Client: Which surface of the target does this minibinder cover?

Consultant: A largely helical patch on a DUF1652 domain-containing protein from Pseudomonas, where hydrophobic side chains lie among serines and charged residues. The structures and binding outcomes here are all computed, and none has been measured.

Client: The target sequence is: MMTLGLCSLELRNIIECAFLPAHCTCTLAPDQSLTVQVTDPVTGQVELMVTGISTDRLNSSRAISVLISELRQDLEHNRTTFPHALAG

The starting binder, our first lead, is: SLNLNRPFTDAQFERFFFYVMIVLYEDRIKRLIKKAGDPNLVEFYREIENLDDDKELMRIALKYRDSLEIFLKDAIKEMIREDPESLDYFARN

A model of the two together, with the target as the first chain:
């Protein structure tokens, strides 16, 4: 029986890689919550900023995948609803 | 280092399986399975599409290991082509 063993560095790396080629910075706050920021690699514009993401339930591959899917949906919403809005 | 011309070790298979499944997520996995045209992968996907248990997910993945290993190697090559920095993840043990 094999389980997904993740330290905070691997979780952050997985999340950051999920948004390539866009630049994603995933950081762990002192309260053990995640902050995810996605920027356009060409313009440097912030396209997504989500704070306070709980890590308590990120203990399965599906839970992590659901988080990434939700973040991708938020990113697409921002891109279609507010082009360049995060720059202003 | 990573050599995709050799069979995965058990540890590599588990690590690469979960990473690819997490990062590519449902919609891209479905498209890649359809493009591959392998009925074993279609059946694999049907068995796992509603699972939220990593132990059961791995048990099923091992049932389809031969087809999945080919699929994962192709997916990893594509991920590295799109972003060469991902090679560091796959080459690491």
């Amino acid at each position: 029986m094999m389980t997904l063993g993740l330290c905070s560095l691997e979780l952050r790396n997985i999340i950051e890689c999920a948004f390539l080629p866009a630049h994603c910075t995933c950081t762990l706050a002192p309260d053990q919550s995640l902050t995810v920021q996605v920027t356009d690699p060409v313009t440097g514009q912030v396209e997504l900023m989500v704070t306070g993401i709980s890590t308590d339930r990120l203990n399965s591959s599906r839970a992590i995948s659901v988080l990434i899917s939700e973040l991708r949906q938020d990113l697409e919403h921002n891109r279609t609803t507010f082009p360049h809005a995060l720059a202003g | 280092s990573l050599n995709l011309n050799r069979p995965f070790t058990d540890a590599q298979f588990e690590r690469f399986f979960f990473y690819v499944m997490i990062v590519l997520y449902e919609d891209r996995i479905k498209r890649l399975i359809k493009k591959a045209g392998d009925p074993n992968l279609v059946e694999f996907y049907r068995e796992i599409e509603n699972l939220d248990d990593d132990k059961e997910l791995m048990r099923i993945a091992l049932k389809y290991r031969d087809s999945l290993e080919i699929f994962l190697k192709d997916a990893i090559k594509e991920m590295i082509r799109e972003d060469p920095e991902s090679l560091d993840y796959f080459a690491r043990n």

Is changing binder Val23 to Ala and Asp52 to Gly an improvement or a regression?

Consultant: A predicted regression. In the start, Val23 in helix 1 makes a backbone hydrogen bond to target Arg72, and loop residue Asp52 rests against target Arg62. The variant cannot be placed reliably, and this trial doesn't separate the mutations.

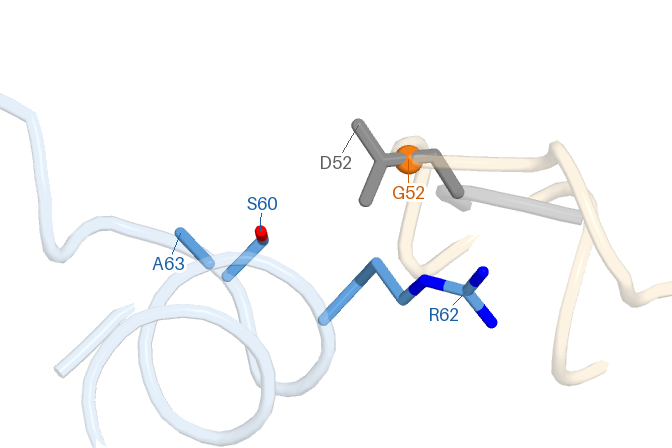
Binder Asp52 to Gly near target Ser60, Arg62 and Ala63, with the old side chain gray, the new orange and target residues blue. Dashes in these pictures mark polar contacts in a single prediction; only those that persist from model to model count as bonds in the text.

Client: Would Asp54 to Leu make it bind any differently?

Consultant: Yes, more weakly, by prediction. Asp54, in helix 4, hydrogen-bonds to both the backbone and side chain of target Ser61. Leucine's side chain can do neither, which may be why no dependable pose emerges.

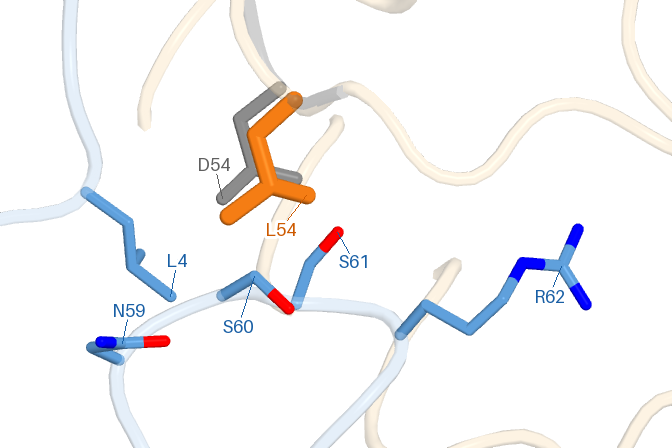
Asp54 to Leu, overlaid on the earlier pose, near target Ser60, Ser61 and Arg62.

Client: Is binding worse or better with Phe18 to Gln?

Consultant: Neither; it is predicted to be about unchanged. This helix 1 position trades contact with target Ser61 for target Leu6, and binder Arg15 loses its salt bridge to target Glu10. Phe18 stays.

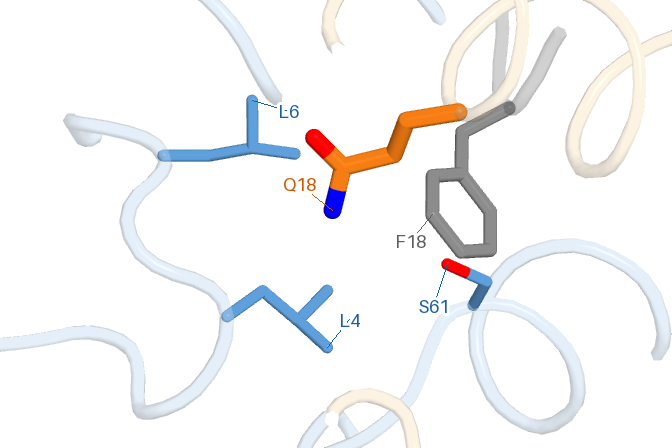
Phe18 to Gln near target Leu4, Leu6 and Ser61.

Client: Is Glu14 to Gln with Asn50 to His an improvement or a regression?

Consultant: Neither; modelled binding is on par, so the current lead stands. Glu14 in helix 1 lies against target Met2, whereas glutamine only grazes target Leu4 and Gly5. Loop position 50 just brushes target Arg62 either way.

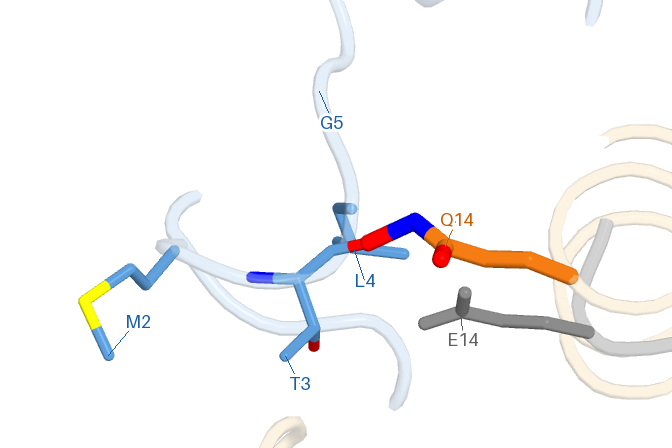
Glu14 to Gln near target Met2, Leu4 and Gly5.

Client: Would Leu51 to Phe change binding?

Consultant: Yes, it is expected to weaken. Leu51 makes a backbone hydrogen bond to target Arg62. A bulkier ring might distort this binder loop, but without a trustworthy pose that is conjecture.

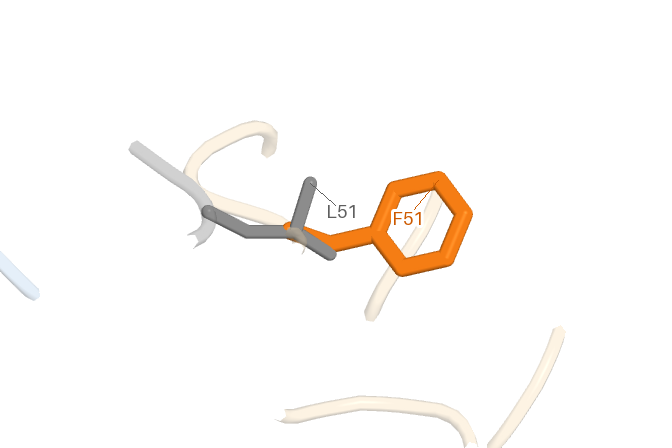
Leu51 to Phe, with no target residue close enough to draw.

Client: Is binding worse or better with Asn50 to Gly?

Consultant: Neither; the prediction is essentially unchanged, and Asn50 stays. Both residues only skim target Arg62. Binder Arg15 loses its salt bridge to target Glu10, and binder Glu49 its backbone hydrogen bond to target Arg62, so neither link seems essential here.

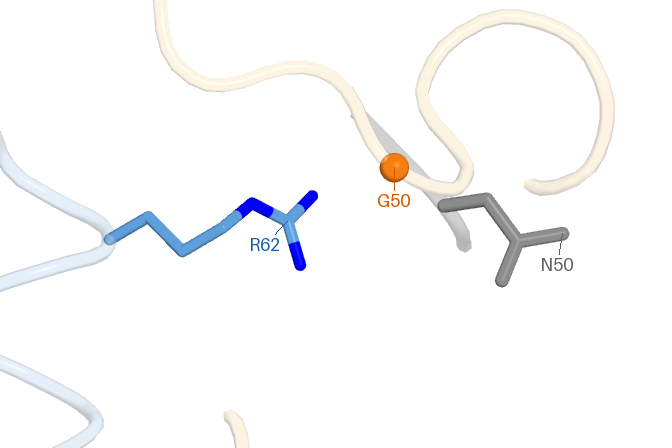
Asn50 to Gly near target Arg62.

Client: Is Tyr25 to Pro an improvement or a regression?

Consultant: A predicted improvement, and this becomes the current lead. Tyrosine lies against target Ser65 and Ser69, while proline meets target Arg72. Proline's ring restricts the backbone, so it may hold this loop in a suitable shape.

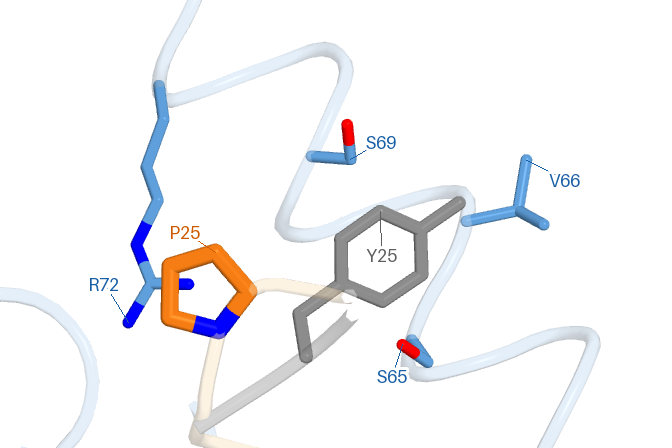
Tyr25 to Pro near target Ser65, Ser69 and Arg72.

Client: Would Asp54 to Ser bind any differently from that lead?

Consultant: Yes, far more weakly, as modelled. Aspartate sits against target Leu4, Ser60 and Ser61 and hydrogen-bonds to the last. Serine is polar too, but shorter and uncharged, so it may be unable to reproduce those bonds. The variant's position on the target is uncertain.

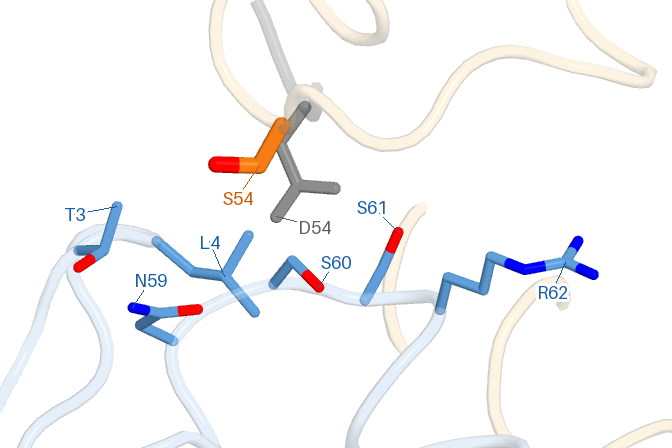
Asp54 to Ser near target Leu4, Ser60 and Ser61.

Client: Is binding worse or better with Pro25 to Ile and Leu51 to Ala?

Consultant: Far worse, by prediction. In the current lead, Pro25 rests on target Arg72 and Leu51 only grazes target Arg62. Losing proline's stiffness or leucine's bulk could unsettle these loops, but there is no reliable pose, and neither mutation can be singled out.

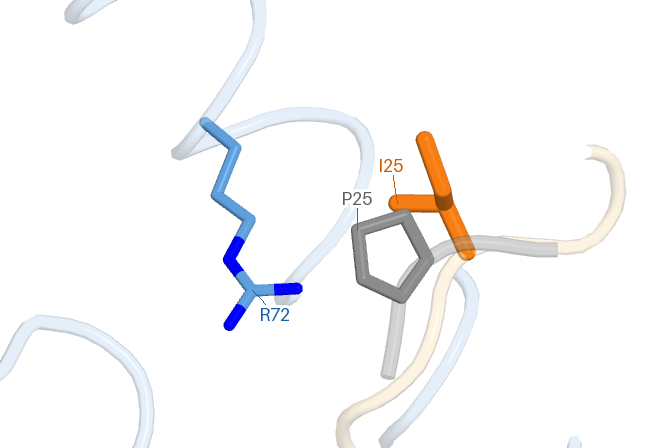
Pro25 to Ile near target Arg72.

Client: Is Asp54 to Asn an improvement or a regression?

Consultant: A computed regression. Asparagine touches the same target residues and keeps the hydrogen bonds to target Ser61, so the contacts don't explain it. Perhaps the negative charge matters: a carboxylate generally accepts hydrogen bonds more strongly than an amide, and leucine and serine lack that charge as well.

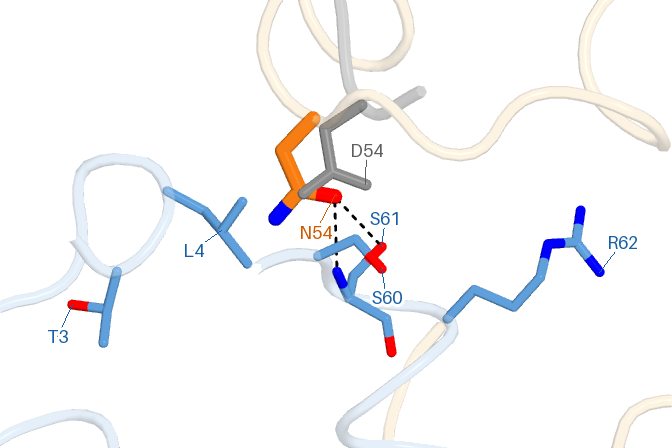
Asp54 to Asn near target Ser60, Ser61 and Arg62.

Client: Would Leu57 to Lys make it bind any differently?

Consultant: Yes, far more strongly in the prediction, and Lys57 joins Pro25 in the current lead. From helix 4, leucine scarcely reaches target Ser61, whereas the longer lysine hydrogen-bonds to it. Elsewhere, binder Asp52 gains a salt bridge with target Arg62, and binder Asp83 meets target Pro21. Binder Tyr19 gains a hydrogen bond to target Glu10 while losing touch with target Cys17. Together, the gains appear to outweigh placing a positive charge close to target Arg62.

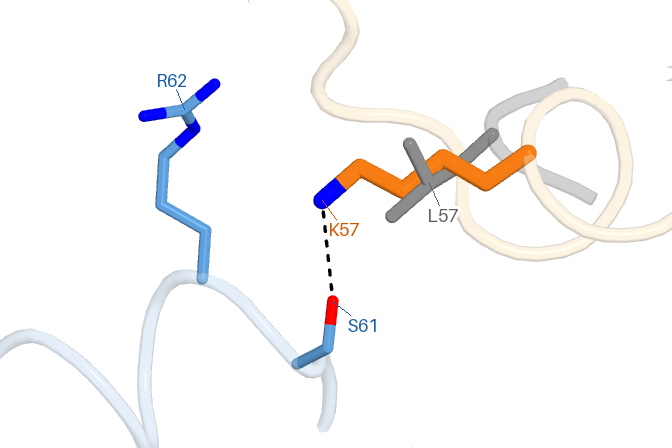
Leu57 to Lys near target Ser61 and Arg62.

Client: Is binding worse or better with Pro25 to Ser?

Consultant: It is predicted to be much worse. Serine keeps only a glancing contact with target Arg72 and gives the backbone more freedom. Since tyrosine also trails proline, the loop seems to benefit from a compact, rigid residue against that arginine.

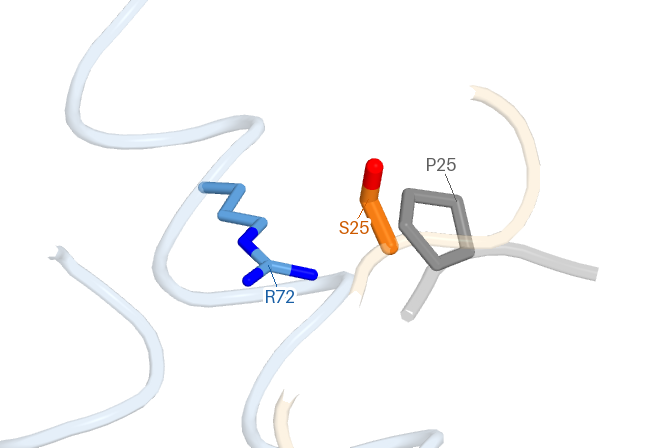
Pro25 to Ser near target Arg72.

Client: Is Tyr19 to Phe with Lys77 to Arg an improvement or a regression?

Consultant: A modelled improvement, and both mutations enter the current lead. Without the hydroxyl, position 19 in helix 1 gives up its hydrogen bond to target Glu10. The ring still lies against target Glu10 and Ile14, and now reaches Asn13 and Cys17 too. Binder Val23 also gains contact with target Ile14. Position 77, in helix 4, has no lasting contact before or after. Better nonpolar packing is therefore a plausible explanation, though no trial isolates either mutation.

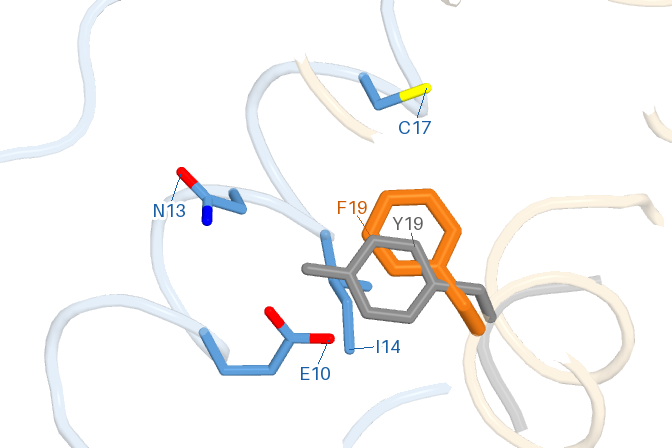
Tyr19 to Phe near target Glu10, Asn13, Ile14 and Cys17.

Client: Would Glu14 to Tyr with Ile22 to Ala change binding?

Consultant: Yes, it is expected to weaken greatly. In the current lead, Glu14 touches target Met1, and Ile22 in helix 1 nestles against target Ile14, Ser61 and Ile64. Alanine could leave a gap in that mostly hydrophobic patch, but the variant has no convincing placement and the tyrosine may contribute.

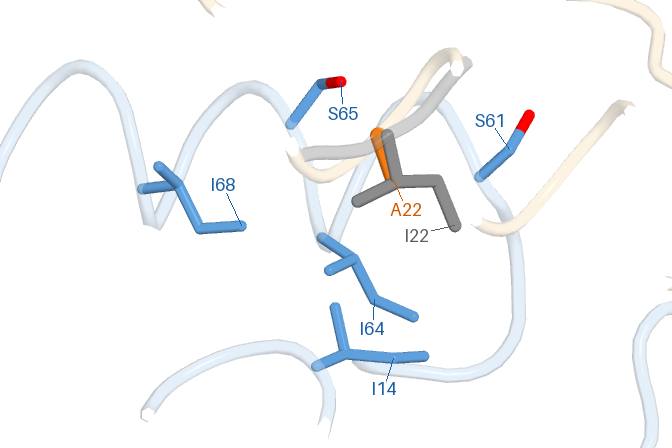
Ile22 to Ala near target Ile14, Ser61 and Ile64.

Client: Is binding worse or better with Phe18 to Gly and Asn50 to Glu?

Consultant: Worse, as computed. Glycine loses the ring's contact with target Ser61, and neighbouring binder Phe19 loses touch with target Glu10. Position 50 still only brushes target Arg62. Glutamine is tolerated at position 18, so glycine's missing side chain or its tendency to loosen helices may matter, although the glutamate cannot be ruled out.

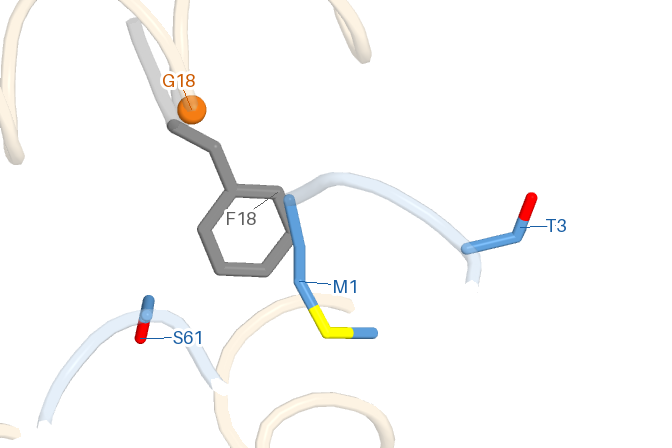
Phe18 to Gly near target Met1, Thr3 and Ser61.

Client: Is Tyr89 to Arg an improvement or a regression?

Consultant: A predicted regression. Tyr89, in helix 5, covers target Asn13, Glu16, Cys17 and Leu20 and hydrogen-bonds to that glutamate. Arginine forms a salt bridge with target Glu16 and hydrogen-bonds to target Asn13, but drops target Leu20. Binder Arg92 also loses its hydrogen bond to target Asn13, and binder Leu51 its backbone hydrogen bond to target Arg62. The new polar links apparently don't repay those losses.

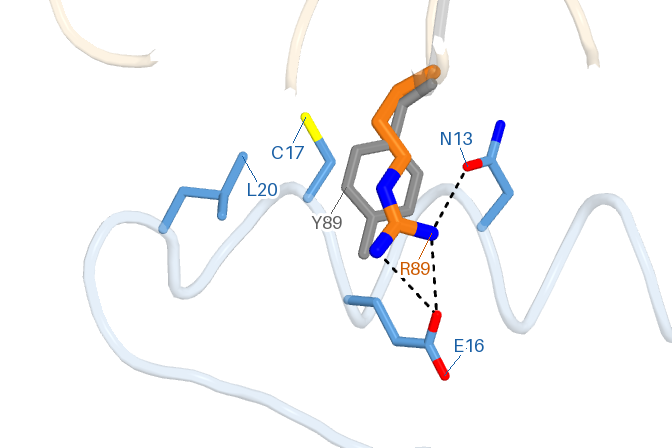
Tyr89 to Arg near target Asn13, Glu16, Cys17 and Leu20.

Client: Which design is best overall?

Consultant: The one carrying Tyr19 to Phe, Tyr25 to Pro, Leu57 to Lys and Lys77 to Arg. It is predicted to bind far better than the start, with a confidently modelled interface.

Its sequence is: SLNLNRPFTDAQFERFFFFVMIVLPEDRIKRLIKKAGDPNLVEFYREIENLDDDKEKMRIALKYRDSLEIFLKDAIREMIREDPESLDYFARN

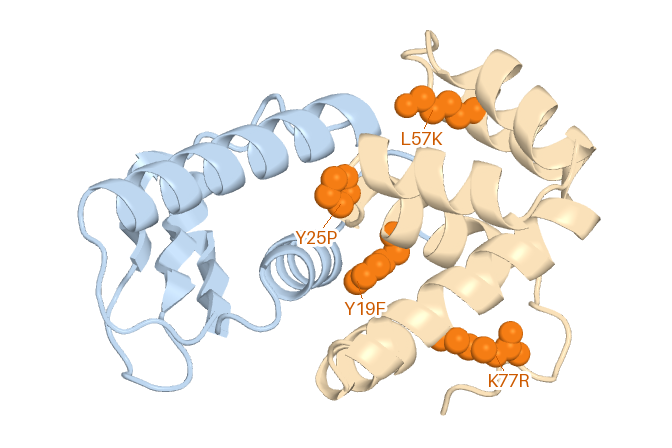
The whole final complex, with the target pale blue, the binder pale orange and side chains that differ from the start as orange spheres.

Client: What does this target want from a binder?

Consultant: The predictions favor a nonpolar face on helix 1, with binder Phe19, Ile22 and Val23 gathered around target Ile14, followed by a rigid Pro25 against target Arg72. Around target Ser61 they favor charged hydrogen-bonding partners, binder Asp54 and Lys57, with binder Asp52 pairing with target Arg62 nearby. At binder position 89 they prefer tyrosine, which both hydrogen-bonds to target Glu16 and reaches target Leu20.

Binder positions 14, 18 and 50 tolerate some substitutions, so they look less demanding. The predictions argue against replacing Asp54, even with asparagine, giving up Pro25, putting phenylalanine at 51, or trading Tyr89 for a salt bridge. Shrinking the side chains at 18, 22 or 23 also looks best avoided, though that evidence comes only from paired mutations.